The target is a hotdog fold thioesterase from Gammaproteobacteria.

Target sequence: MNQRIQGGIEKVLGIKVIAVGPDFICGEMPVDERTHQPFGVLHGGASIVLAETLGSWASYLISCDDPEARVAGIEVSGSHVWTVRSGTVTGIARPVRLGRSLHFWRIDIRDDENNLCCAAKLTVKVGSGRNPGG

The site centres on the target strand from Lys16 to Gly21 and the loop residue Pro22. Helical residues Trp57, Tyr60 and Leu61 lie to one side, and strand residues Phe24, Cys26, Glu28, Thr90 and Arg94 to the other.

Starting binder sequence: MSEREQIRRDARRFAFLLRHQGYRLRVRELPDGTIVINLDNGAVLVMRADGIDLYQYRNGEKVRRHIN

The two are predicted to dock like this:
């Protein structure tokens, strides 16, 4: 893996991929001072970073047999439907549609009791060269 | 692609990601096609056709999760 995928915000927020399967990628993120908003609950933006991280990794792993392939998230959104104060959230990204140049991901993020906390979507542009989003 | 080849591909992808996240790990394939990944933090991943069992310590206890 090249240096441009070595960490950054996923490391800062403690995001870890915990499973890769044939039709999913699963990761988790702590709910603590790294990911809290000022009043001590999980920041909705942190959930969006988790969603983008998982979907982008999924698109990369599908594409990585082509050394020229590049991936870029071009749209991410999420609905935050449950408050989380502590513990861990787990995200599972599954494909909605995998086209030649666009991948559409659904990412459901749940707390330790399996309550849905964020229902997210990610669109990834897949292309050749340095700037796939172009 | 056979089921066994699919598990191997998924294991290669997963090991690649885990190394990117800073883990040292060891991968074993058992005679029945099960793939076991041992991480340096004590976590163990067991990959089979029906999904992935993750064994890790939480609050001092070894906990199993099945992910599919």
């Amino acid at each position: 893996m090249n240096q441009r995928i070595q960490g950054g915000i996923e490391k800062v927020l403690g995001i870890k991929v915990i499973a890769v399967g044939p039709d999913f990628i699963c990761g988790e993120m702590p709910v603590d001072e790294r990911t809290h908003q000022p009043f001590g609950v999980l920041h909705g933006g942190a959930s969006i970073v988790l969603a983008e991280t998982l979907g982008s990794w999924a698109s990369y792993l599908i594409s990585c047999d082509d050394p020229e392939a590049r991936v870029a998230g071009i749209e991410v959104s999420g609905s935050h439907v449950w408050t989380v104060r502590s513990g861990t959230v787990t995200g599972i990204a599954r494909p909605v549609r995998l086209g030649r140049s666009l991948h559409f991901w659904r990412i459901d993020i749940r707390d330790d009791e399996n309550n849905l906390c964020c229902a997210a979507k990610l669109t990834v542009k897949v292309g050749s060269g340095r700037n796939p989003g172009g | 692609m056979s089921e066994r080849e699919q598990i191997r591909r998924d294991a290669r992808r997963f090991a690649f990601l885990l190394r990117h996240q800073g883990y040292r790990l060891r991968v074993r394939e058992l005679p029945d096609g099960t793939i076991v990944i041992n991480l340096d933090n004590g976590a163990v991943l067991v990959m089979r056709a029906d999904g992935i069992d993750l064994y890790q310590y939480r609050n001092g206890e070894k906990v199993r999760r099945h992910i599919n």

This 68-residue minibinder meets the site mainly with its first helix and its fourth and fifth strands. Each mutant is made from the template, the best design so far. Every structure and binding effect described here is computed, not measured.

## Mutant 1: His20→Ser

Binder His20, in the first helix, rests against target Ile5, Gln6 and Trp57 and hydrogen-bonds to the Ile5 backbone. His20→Ser is a large predicted loss for binding. No reliable pose emerges, perhaps because serine is too short to replace the ring's contacts.

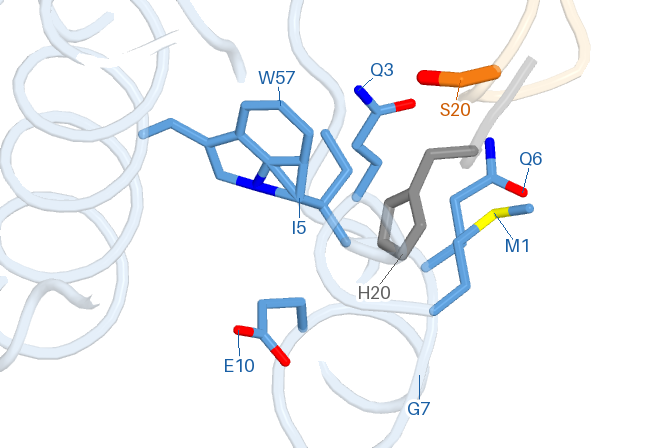
His20→Ser, with the old side chain gray, the new one orange, and target residues including Ile5, Gln6 and Trp57 blue. In every panel, a dashed line is a polar contact in that particular model; some don't hold up in repeat predictions, and the text doesn't count them.

## Mutant 2: Leu18→Tyr and Arg65→Ile

Binder Leu18, in the helix, grazes target Val17, while Arg65, in the fifth strand, makes a salt bridge to target Glu28 and a hydrogen bond to Thr90. Together the mutations are expected to impair binding severely. The binder cannot be placed with confidence. Lost polar contacts or tyrosine's bulk could be responsible.

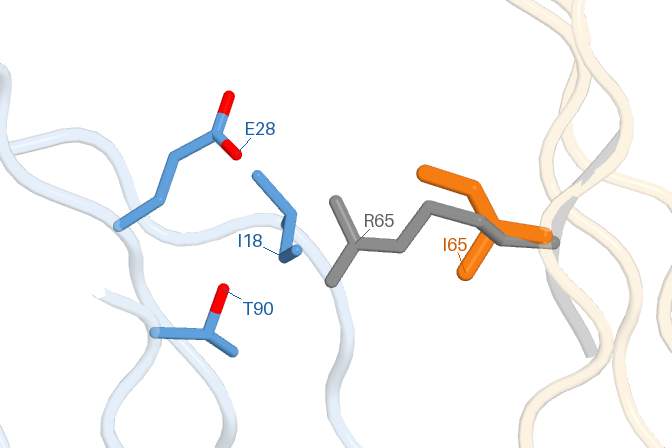
Arg65→Ile laid onto the template's pose, near target Ile18, Glu28 and Thr90.

## Mutant 3: His20→Ile

A branched hydrocarbon replaces the binder histidine that contacts target Ile5, Gln6 and Trp57. The predicted affinity with His20→Ile trails the template's by far. Again the pose is uncertain, suggesting that hydrophobic bulk cannot substitute for histidine's flat, polar ring.

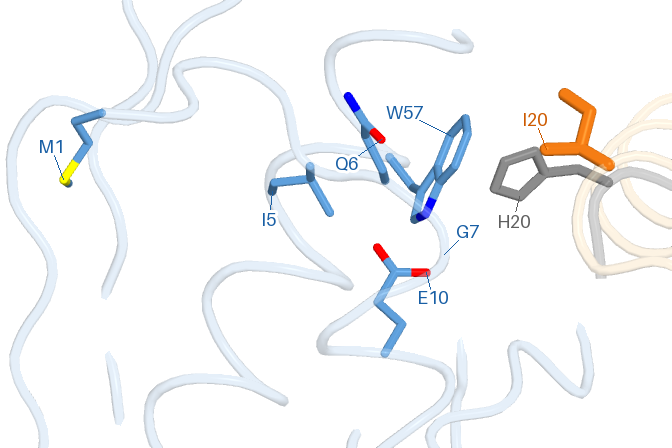
His20→Ile beside target Ile5, Gln6 and Trp57.

## Mutant 4: Phe14→Leu

Binder Phe14, in the helix, lies across target Val17, Ile18, Ala19 and Val20. Against the template, the modelled binding of Phe14→Leu is judged far better, and this mutant becomes the template. Leucine touches only Ala19 and Val20, and binder Arg13 now also reaches Val20. A smaller side chain may let the helix settle more comfortably against the strand.

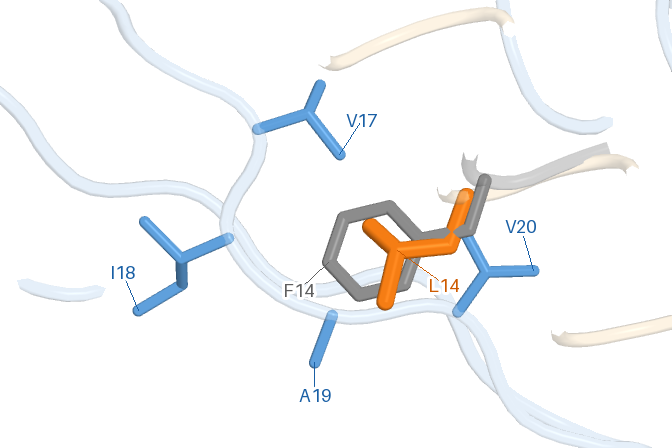
Phe14→Leu over target Val17, Ile18, Ala19 and Val20.

## Mutant 5: Arg9→Ala and Arg58→Pro

Binder Arg9, in the helix, brushes target Pro22, and Arg58, in the fourth strand, pairs with target Glu28. The two mutations are a large computed loss for binding, leaving no dependable pose. Proline cannot form the salt bridge and may distort the strand, though its effect is not separated from alanine's.

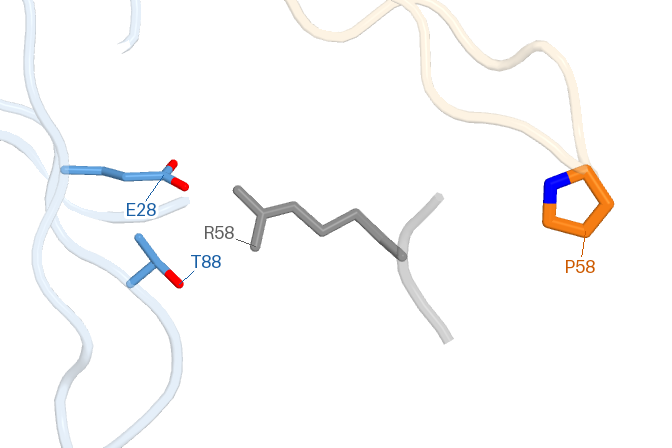
Arg58→Pro laid onto the template's pose, near target Glu28 and Thr88.

## Mutant 6: Asp10→Ser and Tyr23→Asp

Binder Asp10, in the helix, sits against target Gly21 and Pro22, while the loop residue Tyr23 only skims target Lys16 in this template. The pair is predicted to improve binding, and both mutations are carried forward. Ser10 keeps just the Gly21 contact, and Asp23 has no lasting partner. The contacts do not explain the gain.

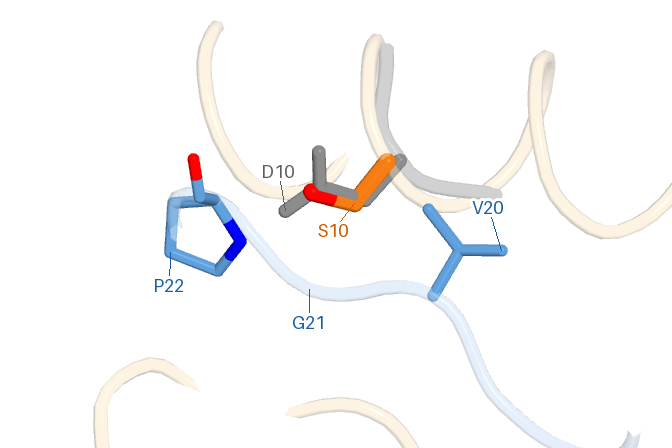
Asp10→Ser beside target Val20, Gly21 and Pro22.

## Mutant 7: Leu54→Tyr and Arg65→Val

Binder Leu54, in the fourth strand, leans on target Ile18, and Arg65 engages target Glu28 and Thr90. The computed affinity of this mutant falls far below the template's. Tyr54 still meets Ile18, but Val65 loses hold of the target and the pose shifts. Both mutants lacking Arg65 fare badly, which suggests its polar contacts matter, although neither isolates it.

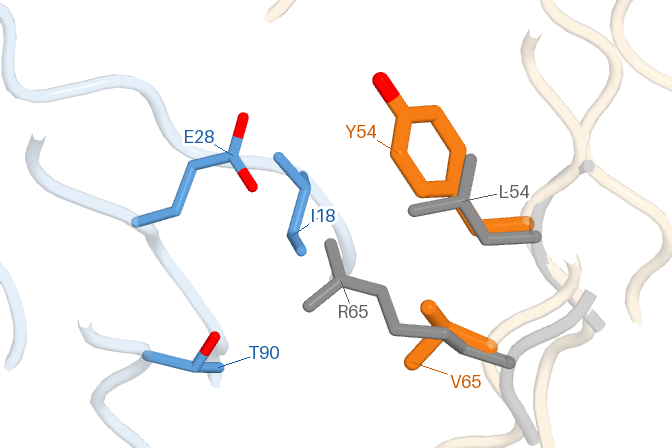
Leu54→Tyr and Arg65→Val with target Ile18, Glu28 and Thr90.

## Mutant 8: Ile52→Val and Gln56→Arg

In the binder's fourth strand, Ile52 contacts target Ala19 and Phe24, and Gln56 hardly reaches target Glu28. Predicted binding is judged better than the template's, and both mutations are kept. Val52 retains the Ala19 contact, Arg56 takes over the Glu28 salt bridge from binder Arg58, and binder Arg65 adds packing against target Thr90. Position 56 may be better placed to reach the carboxylate, but valine could also contribute.

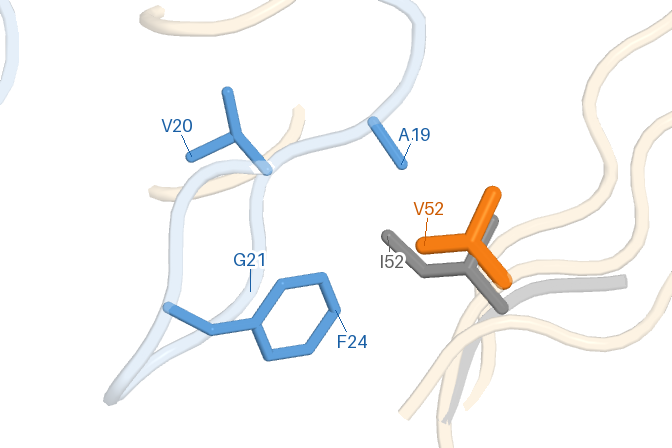
Ile52→Val near target Ala19 and Phe24.

## Mutant 9: Arg56→His and Asn68→Glu

Binder Arg56 pairs with target Glu28, and the terminal Asn68 hydrogen-bonds through its backbone to target Arg94. These mutations are a predicted loss for binding. Glu68 preserves the backbone bond, whereas His56 makes no stable contact. The likely cost is the salt bridge, which a shorter, mostly neutral histidine does not maintain.

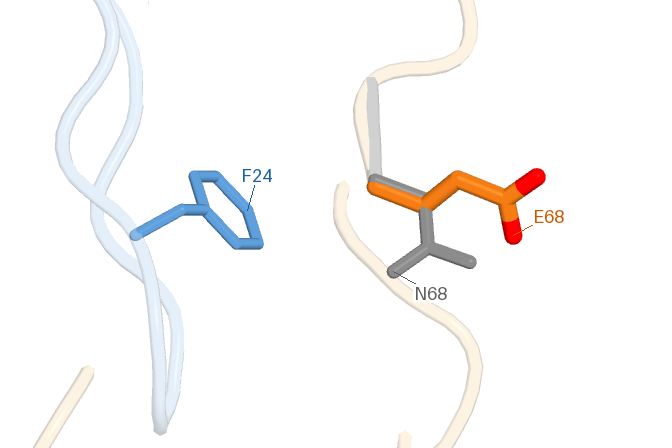
Asn68→Glu with target Phe24.

## Mutant 10: Ser10→Ile

Binder Ser10 touches target Gly21. Ser10→Ile is expected to impair binding greatly. Isoleucine contacts target Val20, Gly21 and Pro22, so a wider footprint is no guarantee of a better design. Its branched, nonpolar bulk may fit poorly where the target strand turns into a loop.

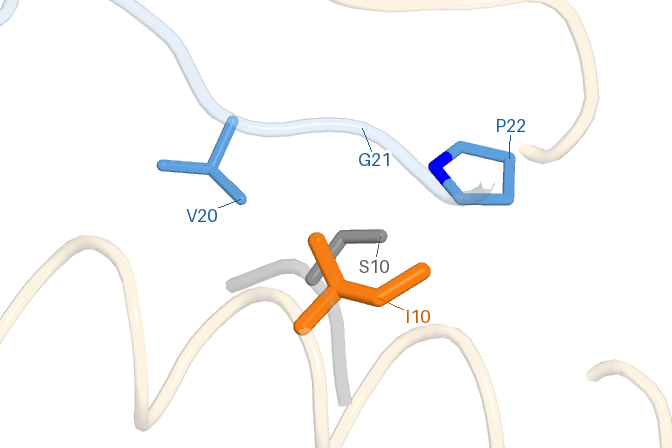
Ser10→Ile against target Val20, Gly21 and Pro22.

## Mutant 11: Leu17→Ile and Gln21→His

In the binder helix, Leu17 nestles among target Val17, Trp57 and Leu61. Binder Gln21 contacts target Lys16 and Val17, hydrogen-bonding to the latter's backbone. The modelled affinity of the double mutant trails the template's. Ile17 no longer reaches Leu61, and His21 makes only glancing contacts, without the hydrogen bond. Either loss could account for the decline.

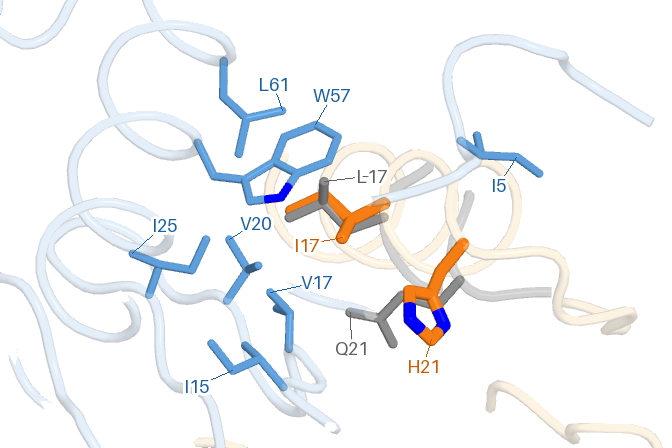
Leu17→Ile and Gln21→His near target Ile15, Val17, Trp57 and Leu61.

## Mutant 12: Leu17→Ile and Leu45→Ile

The same mutation of binder Leu17 now accompanies one at Leu45, a third-strand residue that grazes target Ile18. Computed binding is judged about equivalent, and the template stays. Ile17 again keeps target Val17 and Trp57 but loses Leu61, while Ile45 remains peripheral. This points to Gln21→His as the likelier cause of the previous decline.

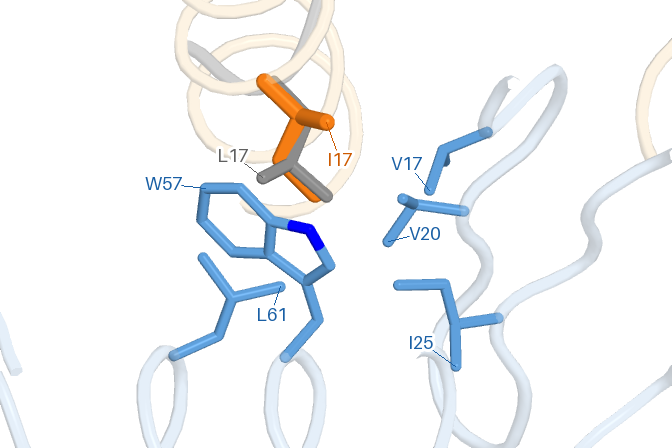
Leu17→Ile among target Val17, Trp57 and Leu61.

## Mutant 13: Ser10→Asp and Val52→Ile

Binder Ser10 and Val52, touching target Gly21 and Ala19 respectively, revert to their starting residues. The pair is predicted to be roughly binding-neutral and is not adopted. Asp10 adds target Pro22 and Ile52 adds target Val20, with no evident benefit. Unless the reversions offset each other, the earlier gains may owe more to Tyr23→Asp and Gln56→Arg.

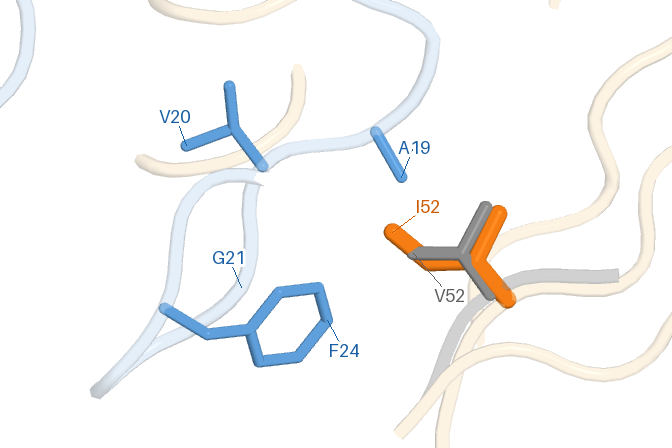
Val52→Ile near target Ala19, Val20 and Phe24.

## Mutant 14: Ser10→Val and His20→Val

Binder Ser10 meets target Gly21, and in this template His20 rests on target Trp57 alone. The mutations are predicted to impair binding. Val10 spreads across target Val20 to Pro22, binder Val20 keeps the Trp57 contact, and binder Leu17 loses target Leu61. Both positions also fare poorly with isoleucine, so branching near the helix backbone may be unwelcome at either.

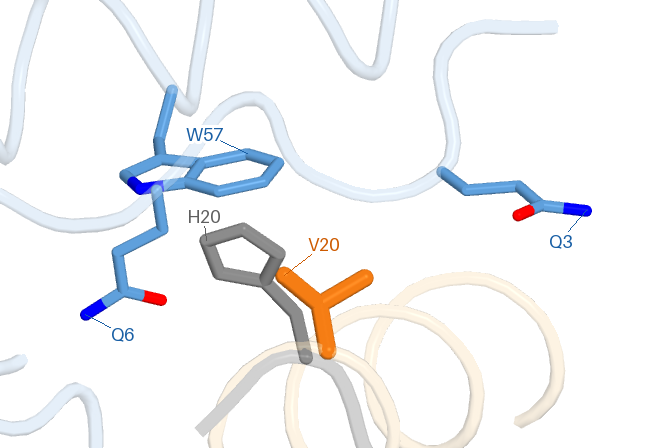
His20→Val beside target Gln3, Gln6 and Trp57.

## Mutant 15: Leu14→Gly and Gln21→Tyr

Binder Leu14 covers target Ala19 and Val20, and Gln21 bonds to the backbone of target Val17. The predicted affinity with both mutations falls far short of the template's. The binder adopts a different pose, with Gly14 making a backbone hydrogen bond to target Pro22 and Tyr21 lying against target Met1 and Val20. Removing two anchors on the central strand plausibly frees the helix to move.

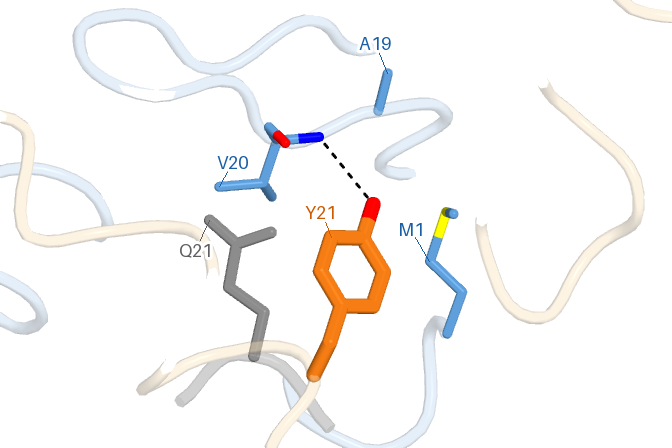
Gln21→Tyr with the template binder laid onto the new pose, near target Met1, Ala19 and Val20.

## Mutant 16: Arg13→His and Ile35→Val

Binder Arg13, in the helix, lies against target Leu61 and hydrogen-bonds to its backbone. Ile35, in the binder's second strand, has no consistent target contact. Modelled binding is judged about equivalent, so the template is unchanged. His13 keeps the packing without the hydrogen bond, and Val35 stays out of the interface, suggesting that this bond is dispensable.

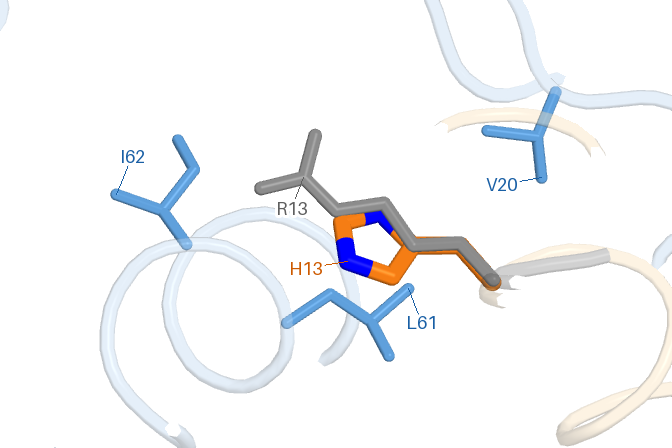
Arg13→His near target Val20, Leu61 and Ile62.

## The final design and the target's preferences

The best design is mutant 8, which carries Asp10→Ser, Phe14→Leu, Tyr23→Asp, Ile52→Val and Gln56→Arg. It is predicted to bind far better than the starting binder, with a confidently modelled interface.

Final binder sequence: MSEREQIRRSARRLAFLLRHQGDRLRVRELPDGTIVINLDNGAVLVMRADGVDLYRYRNGEKVRRHIN

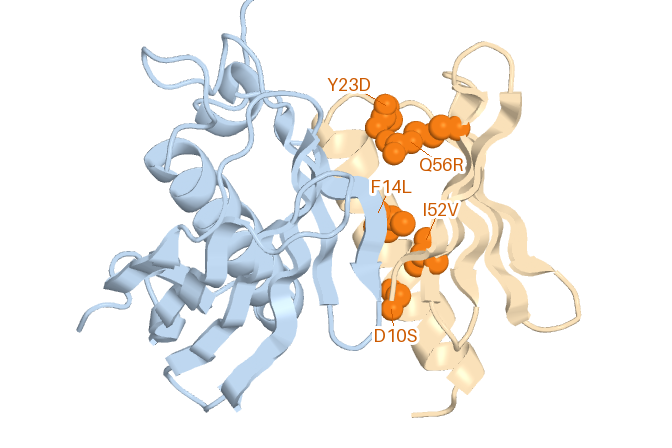
The final complex, with the target pale blue, the binder pale orange and the side chains that differ from the start as orange spheres.

Along the binder helix, the predictions favor leucine over phenylalanine at position 14, against target Ala19 and Val20, the only gain traced to a single mutation. They also favor leucine or isoleucine at 17 against target Val17 and Trp57, histidine at 20 beside Trp57, and probably glutamine at 21 to bond to the target backbone. Serine or aspartate suits position 10.

On the binder's sheet, they favor arginines at 56 and 65 around target Glu28, with aliphatic residues at 52 and 54 over target Ala19 and Ile18. Binder Phe16 and Ile67 add hydrophobic packing, though no mutant tests them.

The predictions argue against branched hydrophobic residues at binder position 10 and against serine or isoleucine at 20. With less certainty, since those mutations come in pairs, they also discourage losing the salt bridges to target Glu28, placing proline in the fourth strand, or stripping position 14 to glycine.